Designing an antibody against the phosphocarrier protein HPr

How can an antibody grip a surface that is mostly oily but interrupted by polar groups? This site on the phosphocarrier protein HPr, from Bacillaceae, displays leucine, isoleucine and methionine on its helices, next to a loop bearing proline and phenylalanine. Among them sit an arginine, histidines and serines, which are costly to take out of water unless they find new partners.

Target sequence: MIKKQFIVNKETGFARPAILLVSLAHPFASDIFLECRGKRINLKHSPKSIMDIMDLEIKPGTEIYLKAIGADEVQAIEMIKDSLIKNDYVQ

Starting antibody Fv: VH: EVKLVESGGGLVKLGGSLKLSCAASGFTFSSYFMSWVRQTPEKRLELVAAIYSYTGSAYYPDTVKGLFTISRDNAKNTLYLQMSRLKSEDTALYYCTRGYDDGVLPFTLDYWGQGTSVTVSS VL: DIVLTQSTSSLSASLGDRVTITCRASQDIFDLLSWYQQRPDGTVKLLIYYADDLESGVPSRFSGSGSGTDYSLTITNLEQEDIATYFCQQALLVAPLTFGGGTKLEIK

This is the structural model for those sequences.
Amino acid sequence: MIKKQFIVNKETGFARPAILLVSLAHPFASDIFLECRGKRINLKHSPKSIMDIMDLEIKPGTEIYLKAIGADEVQAIEMIKDSLIKNDYVQ
Amino acid sequence: EVKLVESGGGLVKLGGSLKLSCAASGFTFSSYFMSWVRQTPEKRLELVAAIYSYTGSAYYPDTVKGLFTISRDNAKNTLYLQMSRLKSEDTALYYCTRGYDDGVLPFTLDYWGQGTSVTVSS
Amino acid sequence: DIVLTQSTSSLSASLGDRVTITCRASQDIFDLLSWYQQRPDGTVKLLIYYADDLESGVPSRFSGSGSGTDYSLTITNLEQEDIATYFCQQALLVAPLTFGGGTKLEIK
């Protein structure tokens, strides 16, 4: 199990970051979760997961956590981290 | 210049097998999401297989799962589609397509080959 | 599965006209919609991604719009080279990647 914290950077309403997270998580074997304010969302349940993330109303400065559990958990977190940073969605 | 050139199509009997190839050039092949999209005689477009750049894992719709196998040889810049137990509904023009899975662009298909025709006959 | 419906299967227009092609999704696709042009010779090109972002090298007379479930492609100042079939596509890879049925554009 690997867990990594991020601070949200953009004020775009979080729709595009939610789509990115869910889409990138799909091909990994690991279970991958977004955690925010005590809520945990499984990223592999799209499109429900996208709606659940948007319902969190994540704003700039919000702390979020990505957790991965499985055989490819390290690769999953590193790919997602790199993509969030490349797209300037997190600090 | 990006180029995608499909080959290996043709006439095949019901229940037969066929392997399609797509030769890629003009880009770093291993860095791209690759897929096969077919166009049926009714002109409908359908994704039949995709392979992610970052995991190397494959995606198949239920219609061809267990029947088609996508693979890539990054050393030869070549994408493949192995088709098995072919049915009449597999008759189509098969396109090799390139897309993005790195999170910068949506999973869109920015380059398409010219297609290779597969006809399944009884 | 997400169904994309292009309600108009065929459309005739004159050179210089403005046309609008529509695409409706069976559920919210969060602007993750692309438009493709298939020319009569079978050549396919990406025109629009993210509902309204123009792909590099595509003429500015093409534009995309819409959100939620309702999307449109608009072509202004129609030219002979615009004779083609236009397909919308949703790119949610967790739901099967799907295409609309296409809209064939002819110049009269």

All structures and binding changes here come from computer prediction rather than laboratory measurement. Numbering is sequential along each chain. Antibody residues are marked heavy or light, and unmarked residues belong to HPr.

At the start, heavy Y52, Y54 and T55 gather around the target's P27. Light F30 covers the target's I19, I50, M51 and M54, while light L32 meets I19, light Y50 meets R16 and light V94 meets H26. Each design is built from, and compared with, the baseline, meaning the best design so far.

1. What happens with heavy Y54W in CDR-H2 plus heavy G103P and P106S in CDR-H3? Result: The design is predicted to bind better and becomes the baseline. Like the tyrosine, heavy W54 hydrogen-bonds to the L24 backbone and rests against P27, F28 and M79, but its larger ring also packs against L24. Heavy G103 only grazes L20 and L24, whereas proline settles onto both, and neighbouring heavy V104 gains I19 and L20. Heavy position 106 makes no lasting contact in either form. Fuller burial of the hydrophobic helix is a plausible cause, though no single substitution can take the credit.

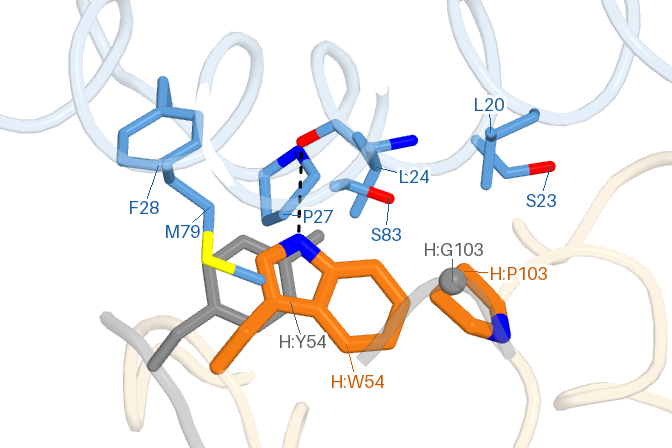
Heavy Y54W and G103P, with old side chains in gray, new ones in orange, and target residues including L20, L24, P27, F28 and M79 in blue. The close-ups each come from a single predicted structure, whose polar contacts are dashed; a bond that most other predictions lack is treated as absent in the text.

2. How does heavy Y52N in CDR-H2 fare alongside light L32F in CDR-L1? Result: The pair comes out far behind in the prediction and is dropped. In the baseline, heavy Y52 hydrogen-bonds to H26 and lies against P27, while light L32 touches I19. The variant has no reliable placement, so its contacts are unknown. Asparagine may be too short to replace the tyrosine, or phenylalanine too bulky beside I19.

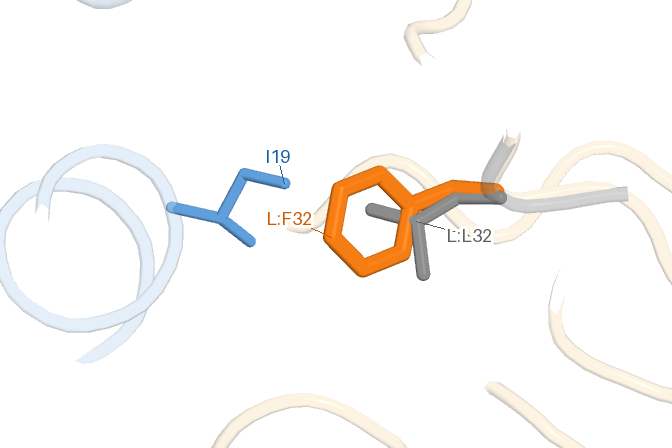
Light L32F beside target I19, with the variant overlaid on the earlier design's pose.

3. What follows from heavy W54L and T55F in CDR-H2, with heavy L105W in CDR-H3? Result: This is expected to be a much weaker binder, so the baseline stands. The substitutions remove the ring spanning L24, P27, F28 and M79, enlarge a small residue next to P27 and F28, and put tryptophan where leucine only brushes R16. No dependable bound arrangement emerges. Both lost packing and new crowding are possible explanations.

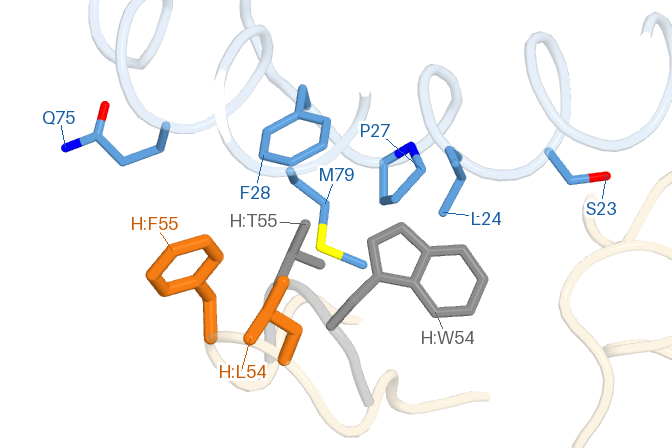
Heavy W54L and T55F, overlaid on the earlier pose, near target L24, P27, F28 and M79.

4. What if each light-chain CDR becomes more polar, through light L32Q, Y50E and V94S? Result: The design greatly underperforms in silico and is discarded. The original side chains lie against I19, R16 and H26, respectively, and their replacements cannot be placed with confidence. Glutamate could in principle pair with R16, but any such attraction appears too small to offset the combined loss of aromatic and aliphatic surface.

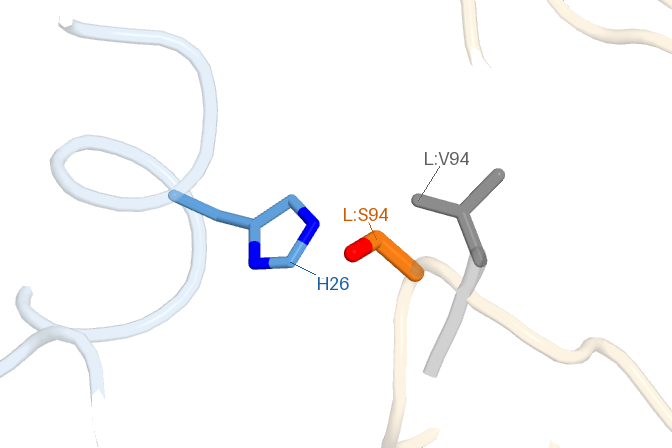
Light V94S next to target H26.

5. What does heavy W54R do on its own? Result: It is predicted to be harmful, and tryptophan stays. Arginine retains contact with M79 but gives up the packing on L24, P27 and F28 and the hydrogen bond to the L24 backbone. A new hydrogen bond from heavy T55 to the P27 backbone does not compensate. This isolated change suggests that a broad ring suits the nonpolar patch better than a flexible, charged chain.

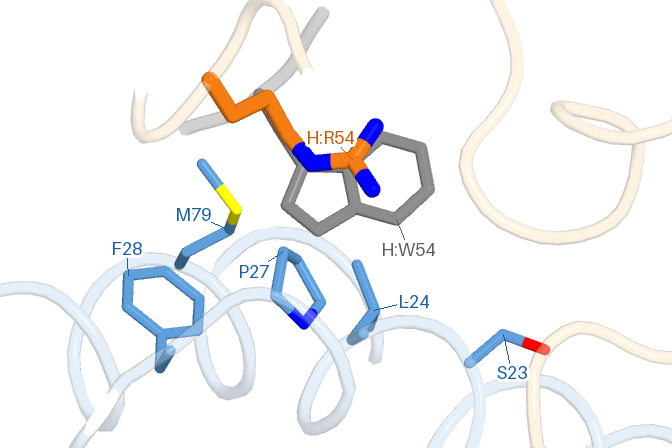
Heavy W54R among target S23, L24, P27, F28 and M79.

6. How does CDR-H3 respond to heavy P103Y? Result: The design is predicted to bind far worse and is set aside. Proline fits against L20 and L24, whereas the tyrosine variant finds no convincing position on HPr. There may be too little room for a large ring, and the loop also loses proline's restraint on its backbone.

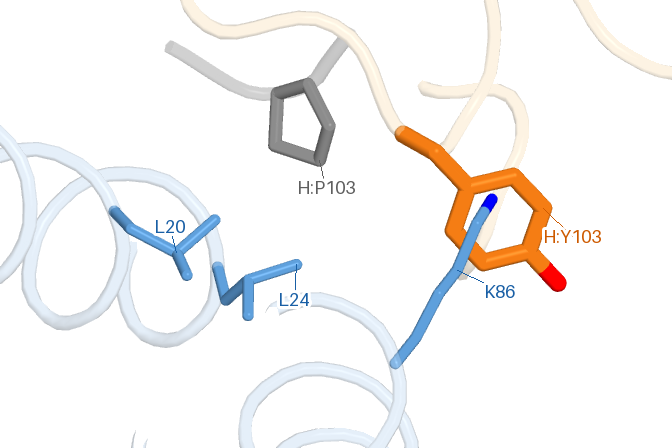
Heavy P103Y, superimposed on the earlier pose, with target L20, L24 and K86.

7. What is the effect of heavy Y52M alone? Result: It comes out behind in the prediction, so tyrosine remains. Methionine still lies against P27, but the hydrogen bond to H26 disappears. Nonpolar contact alone seems insufficient here, with tyrosine's hydroxyl, its rigid ring, or both supplying something more.

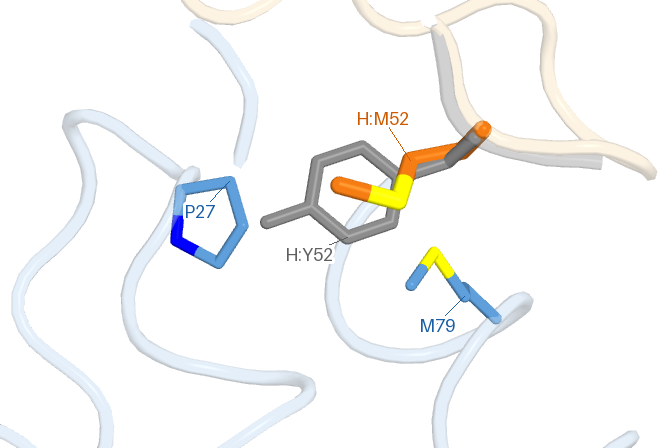
Heavy Y52M near target P27 and M79, with the old binder overlaid on the new pose.

8. What comes of combining heavy W54N, P103G and V104I? Result: The combination is expected to be a far weaker binder and is not kept. In the baseline, these positions together cover I19, L20, L24, P27, F28 and M79. The variant's binding geometry is unresolved, but asparagine and glycine offer much less nonpolar surface, and glycine probably loosens the loop. The conservative change to isoleucine cannot be judged separately.

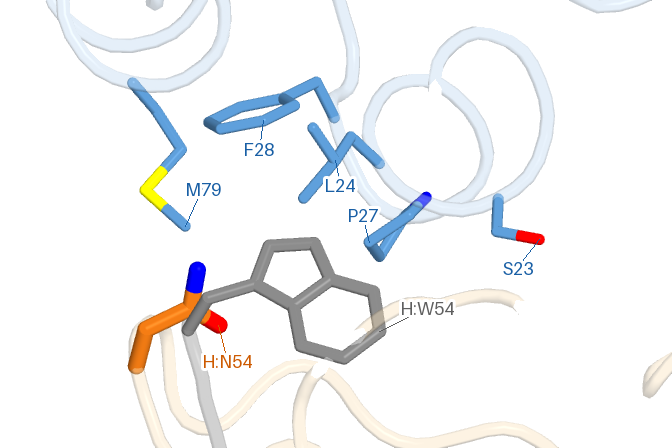
Heavy W54N, placed on the earlier pose, with target S23, L24, P27, F28 and M79.

9. How does heavy W54Y perform with light L32D and Y50Q? Result: The design underperforms by a wide margin in silico, leaving the baseline unchanged. No trustworthy complex is obtained. Tyrosine at heavy 54 already reaches P27, F28 and M79 in the starting design, which turns suspicion toward the light chain. There, a charge replaces the leucine next to I19, and the ring against R16 is lost. The heavy-chain reversion may still contribute.

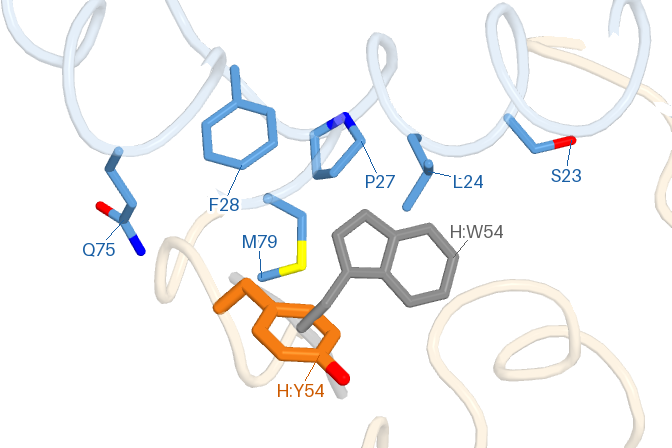
Heavy Y54 in place of W54, with target residues including L24, P27, F28 and M79.

10. What does heavy F33V in CDR-H1 bring? Result: It is predicted to be helpful and joins the baseline. Neither phenylalanine nor valine holds a steady contact with HPr, although light F30 now reaches A15. The smaller residue may let nearby loops settle differently, but the contacts give no direct explanation.

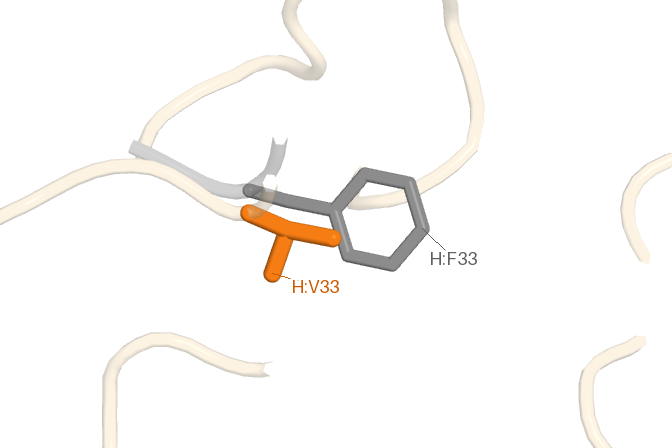
Heavy F33V, with no target residue close enough to draw.

11. Does removing a charge from CDR-H3 with heavy D110A matter? Result: The design comes out about level in the prediction and is not carried forward. Neither side chain engages the target. Heavy V104 picks up R16, showing that an added contact need not improve predicted binding.

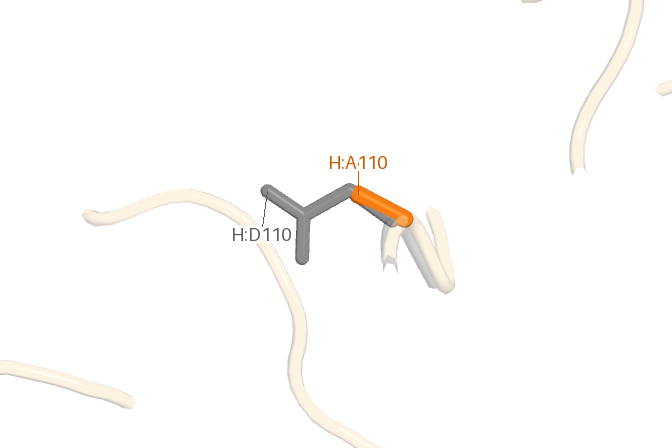
Heavy D110A, with no target residue within drawing range.

12. What happens when light L32V shortens a CDR-L1 side chain? Result: It is predicted to be harmless but offers no gain, so leucine is retained. Leucine packs against I19, while valine only skims it. Close packing at this spot therefore seems dispensable, at least when the replacement is small and nonpolar.

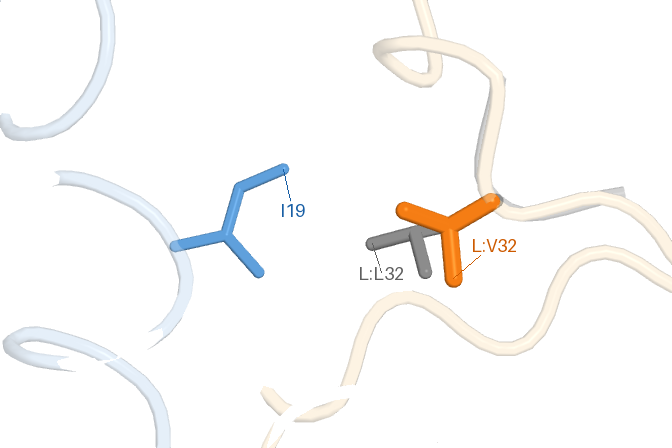
Light L32V beside target I19.

13. How do heavy T55M, light Y50W and light L92N, the last in CDR-L3, act together? Result: They are predicted to be very harmful and are rejected. Heavy M55 keeps F28 but trades P27 for D72. Light Y50 both hydrogen-bonds to and packs against R16, whereas tryptophan merely grazes I19. Light N92 forms a backbone hydrogen bond to S23, replacing leucine's faint contacts with P47 and I50. Elsewhere, light Q27 and light F30 gain P47, but light F30 loses A15, and heavy W54 loses both its hydrogen bond and its packing with L24. The bulkier residues may shift the antibody away from interactions worth more than the new ones.

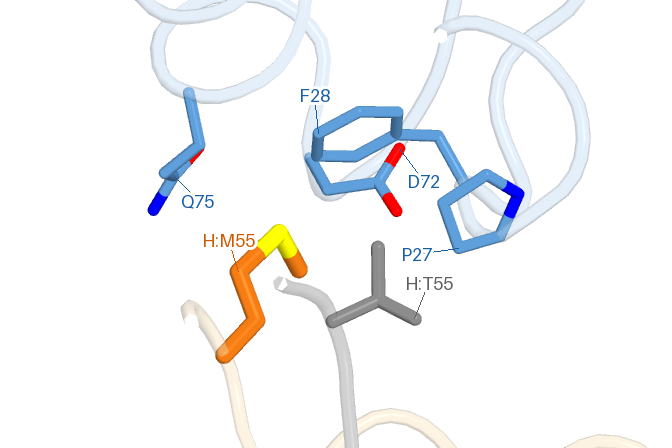
Heavy T55M with target P27, F28, D72 and Q75.

14. What about heavy F107G in CDR-H3 with light D53E in CDR-L2? Result: The pair outperforms the baseline in silico, and both substitutions are adopted. Neither position contacts HPr steadily, before or after. Elsewhere, heavy Y59 gains H26, heavy V104 gains R16 and light L92 gains I50, while light L93 loses S23 and light V94 loses S46. This suggests an indirect adjustment of the loops, which either substitution could cause.

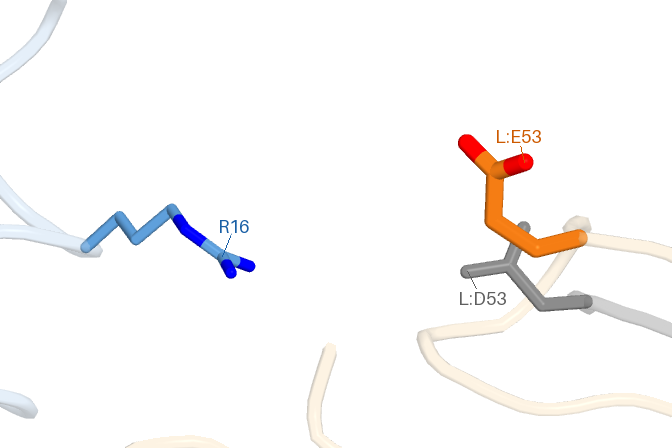
Light D53E with target R16.

15. What does light L97P do in CDR-L3? Result: The design is expected to be a stronger binder and becomes the baseline. Neither leucine nor proline has a persistent target contact, but the partners of H26 change. Light L93 now packs against it and adds a backbone hydrogen bond, and heavy Y52 packs against it too. Heavy Y59 and light V94 release H26, and light L92 leaves I50. Proline may favor a loop shape that fits the histidine better.

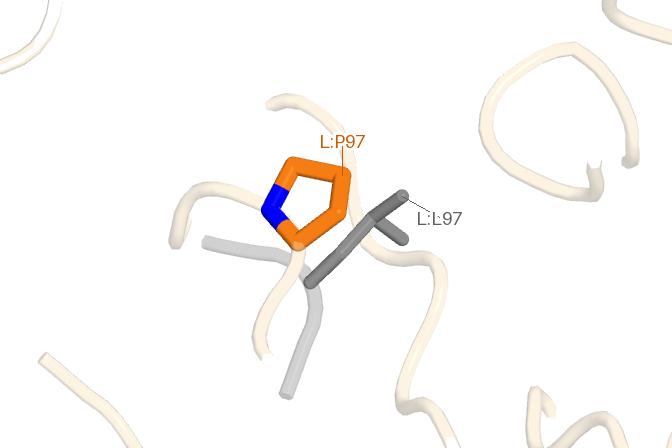
Light L97P, with no target residue near enough to show.

Design 15 is the best overall and is predicted to bind far better than the start. It carries heavy F33V, Y54W, G103P, P106S and F107G, with light D53E and L97P.

Final sequence: VH: EVKLVESGGGLVKLGGSLKLSCAASGFTFSSYVMSWVRQTPEKRLELVAAIYSWTGSAYYPDTVKGLFTISRDNAKNTLYLQMSRLKSEDTALYYCTRGYDDPVLSGTLDYWGQGTSVTVSS VL: DIVLTQSTSSLSASLGDRVTITCRASQDIFDLLSWYQQRPDGTVKLLIYYADELESGVPSRFSGSGSGTDYSLTITNLEQEDIATYFCQQALLVAPPTFGGGTKLEIK

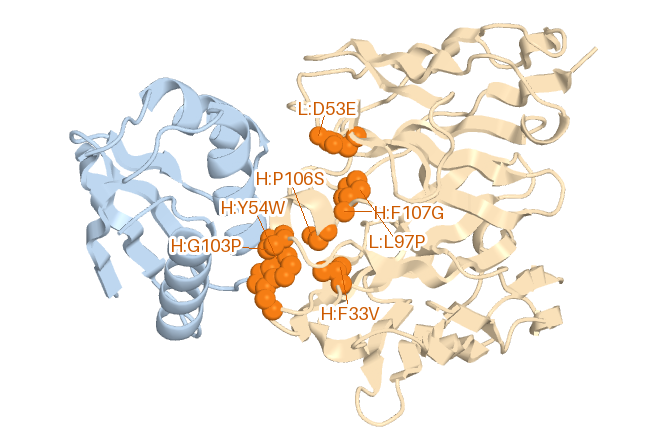
The whole final complex, with HPr in pale blue, the antibody in pale orange, and side chains that differ from the start as orange spheres.

What does HPr want from a binder? The predictions favor fitted nonpolar surfaces supported by well-placed polar bonds. In CDR-H2, that means a broad aromatic at heavy 54 over L24, P27, F28 and M79, and tyrosine at heavy 52 to engage H26 and P27. Small heavy T55 sits alongside, and heavy S57 hydrogen-bonds to the P27 backbone. In CDR-H3, compact heavy P103 and heavy V104 cover the helix at I19, L20 and L24, while heavy D102 forms a salt bridge with R16.

In the final model, light F30 covers A15, I50, M51 and M54, light Y50 rests on R16, light L93 holds S23 and H26, and light V94 meets V22, H45, S46 and P47, though none of these light positions is tested alone. Either leucine or valine serves at light 32. Positions outside the contact surface also deserve attention, since the predictions favor valine at heavy 33 and proline at light 97. They disfavor arginine at heavy 54, methionine at heavy 52 and a bulky ring at heavy 103, along with combinations that make several contact residues polar or much larger at once.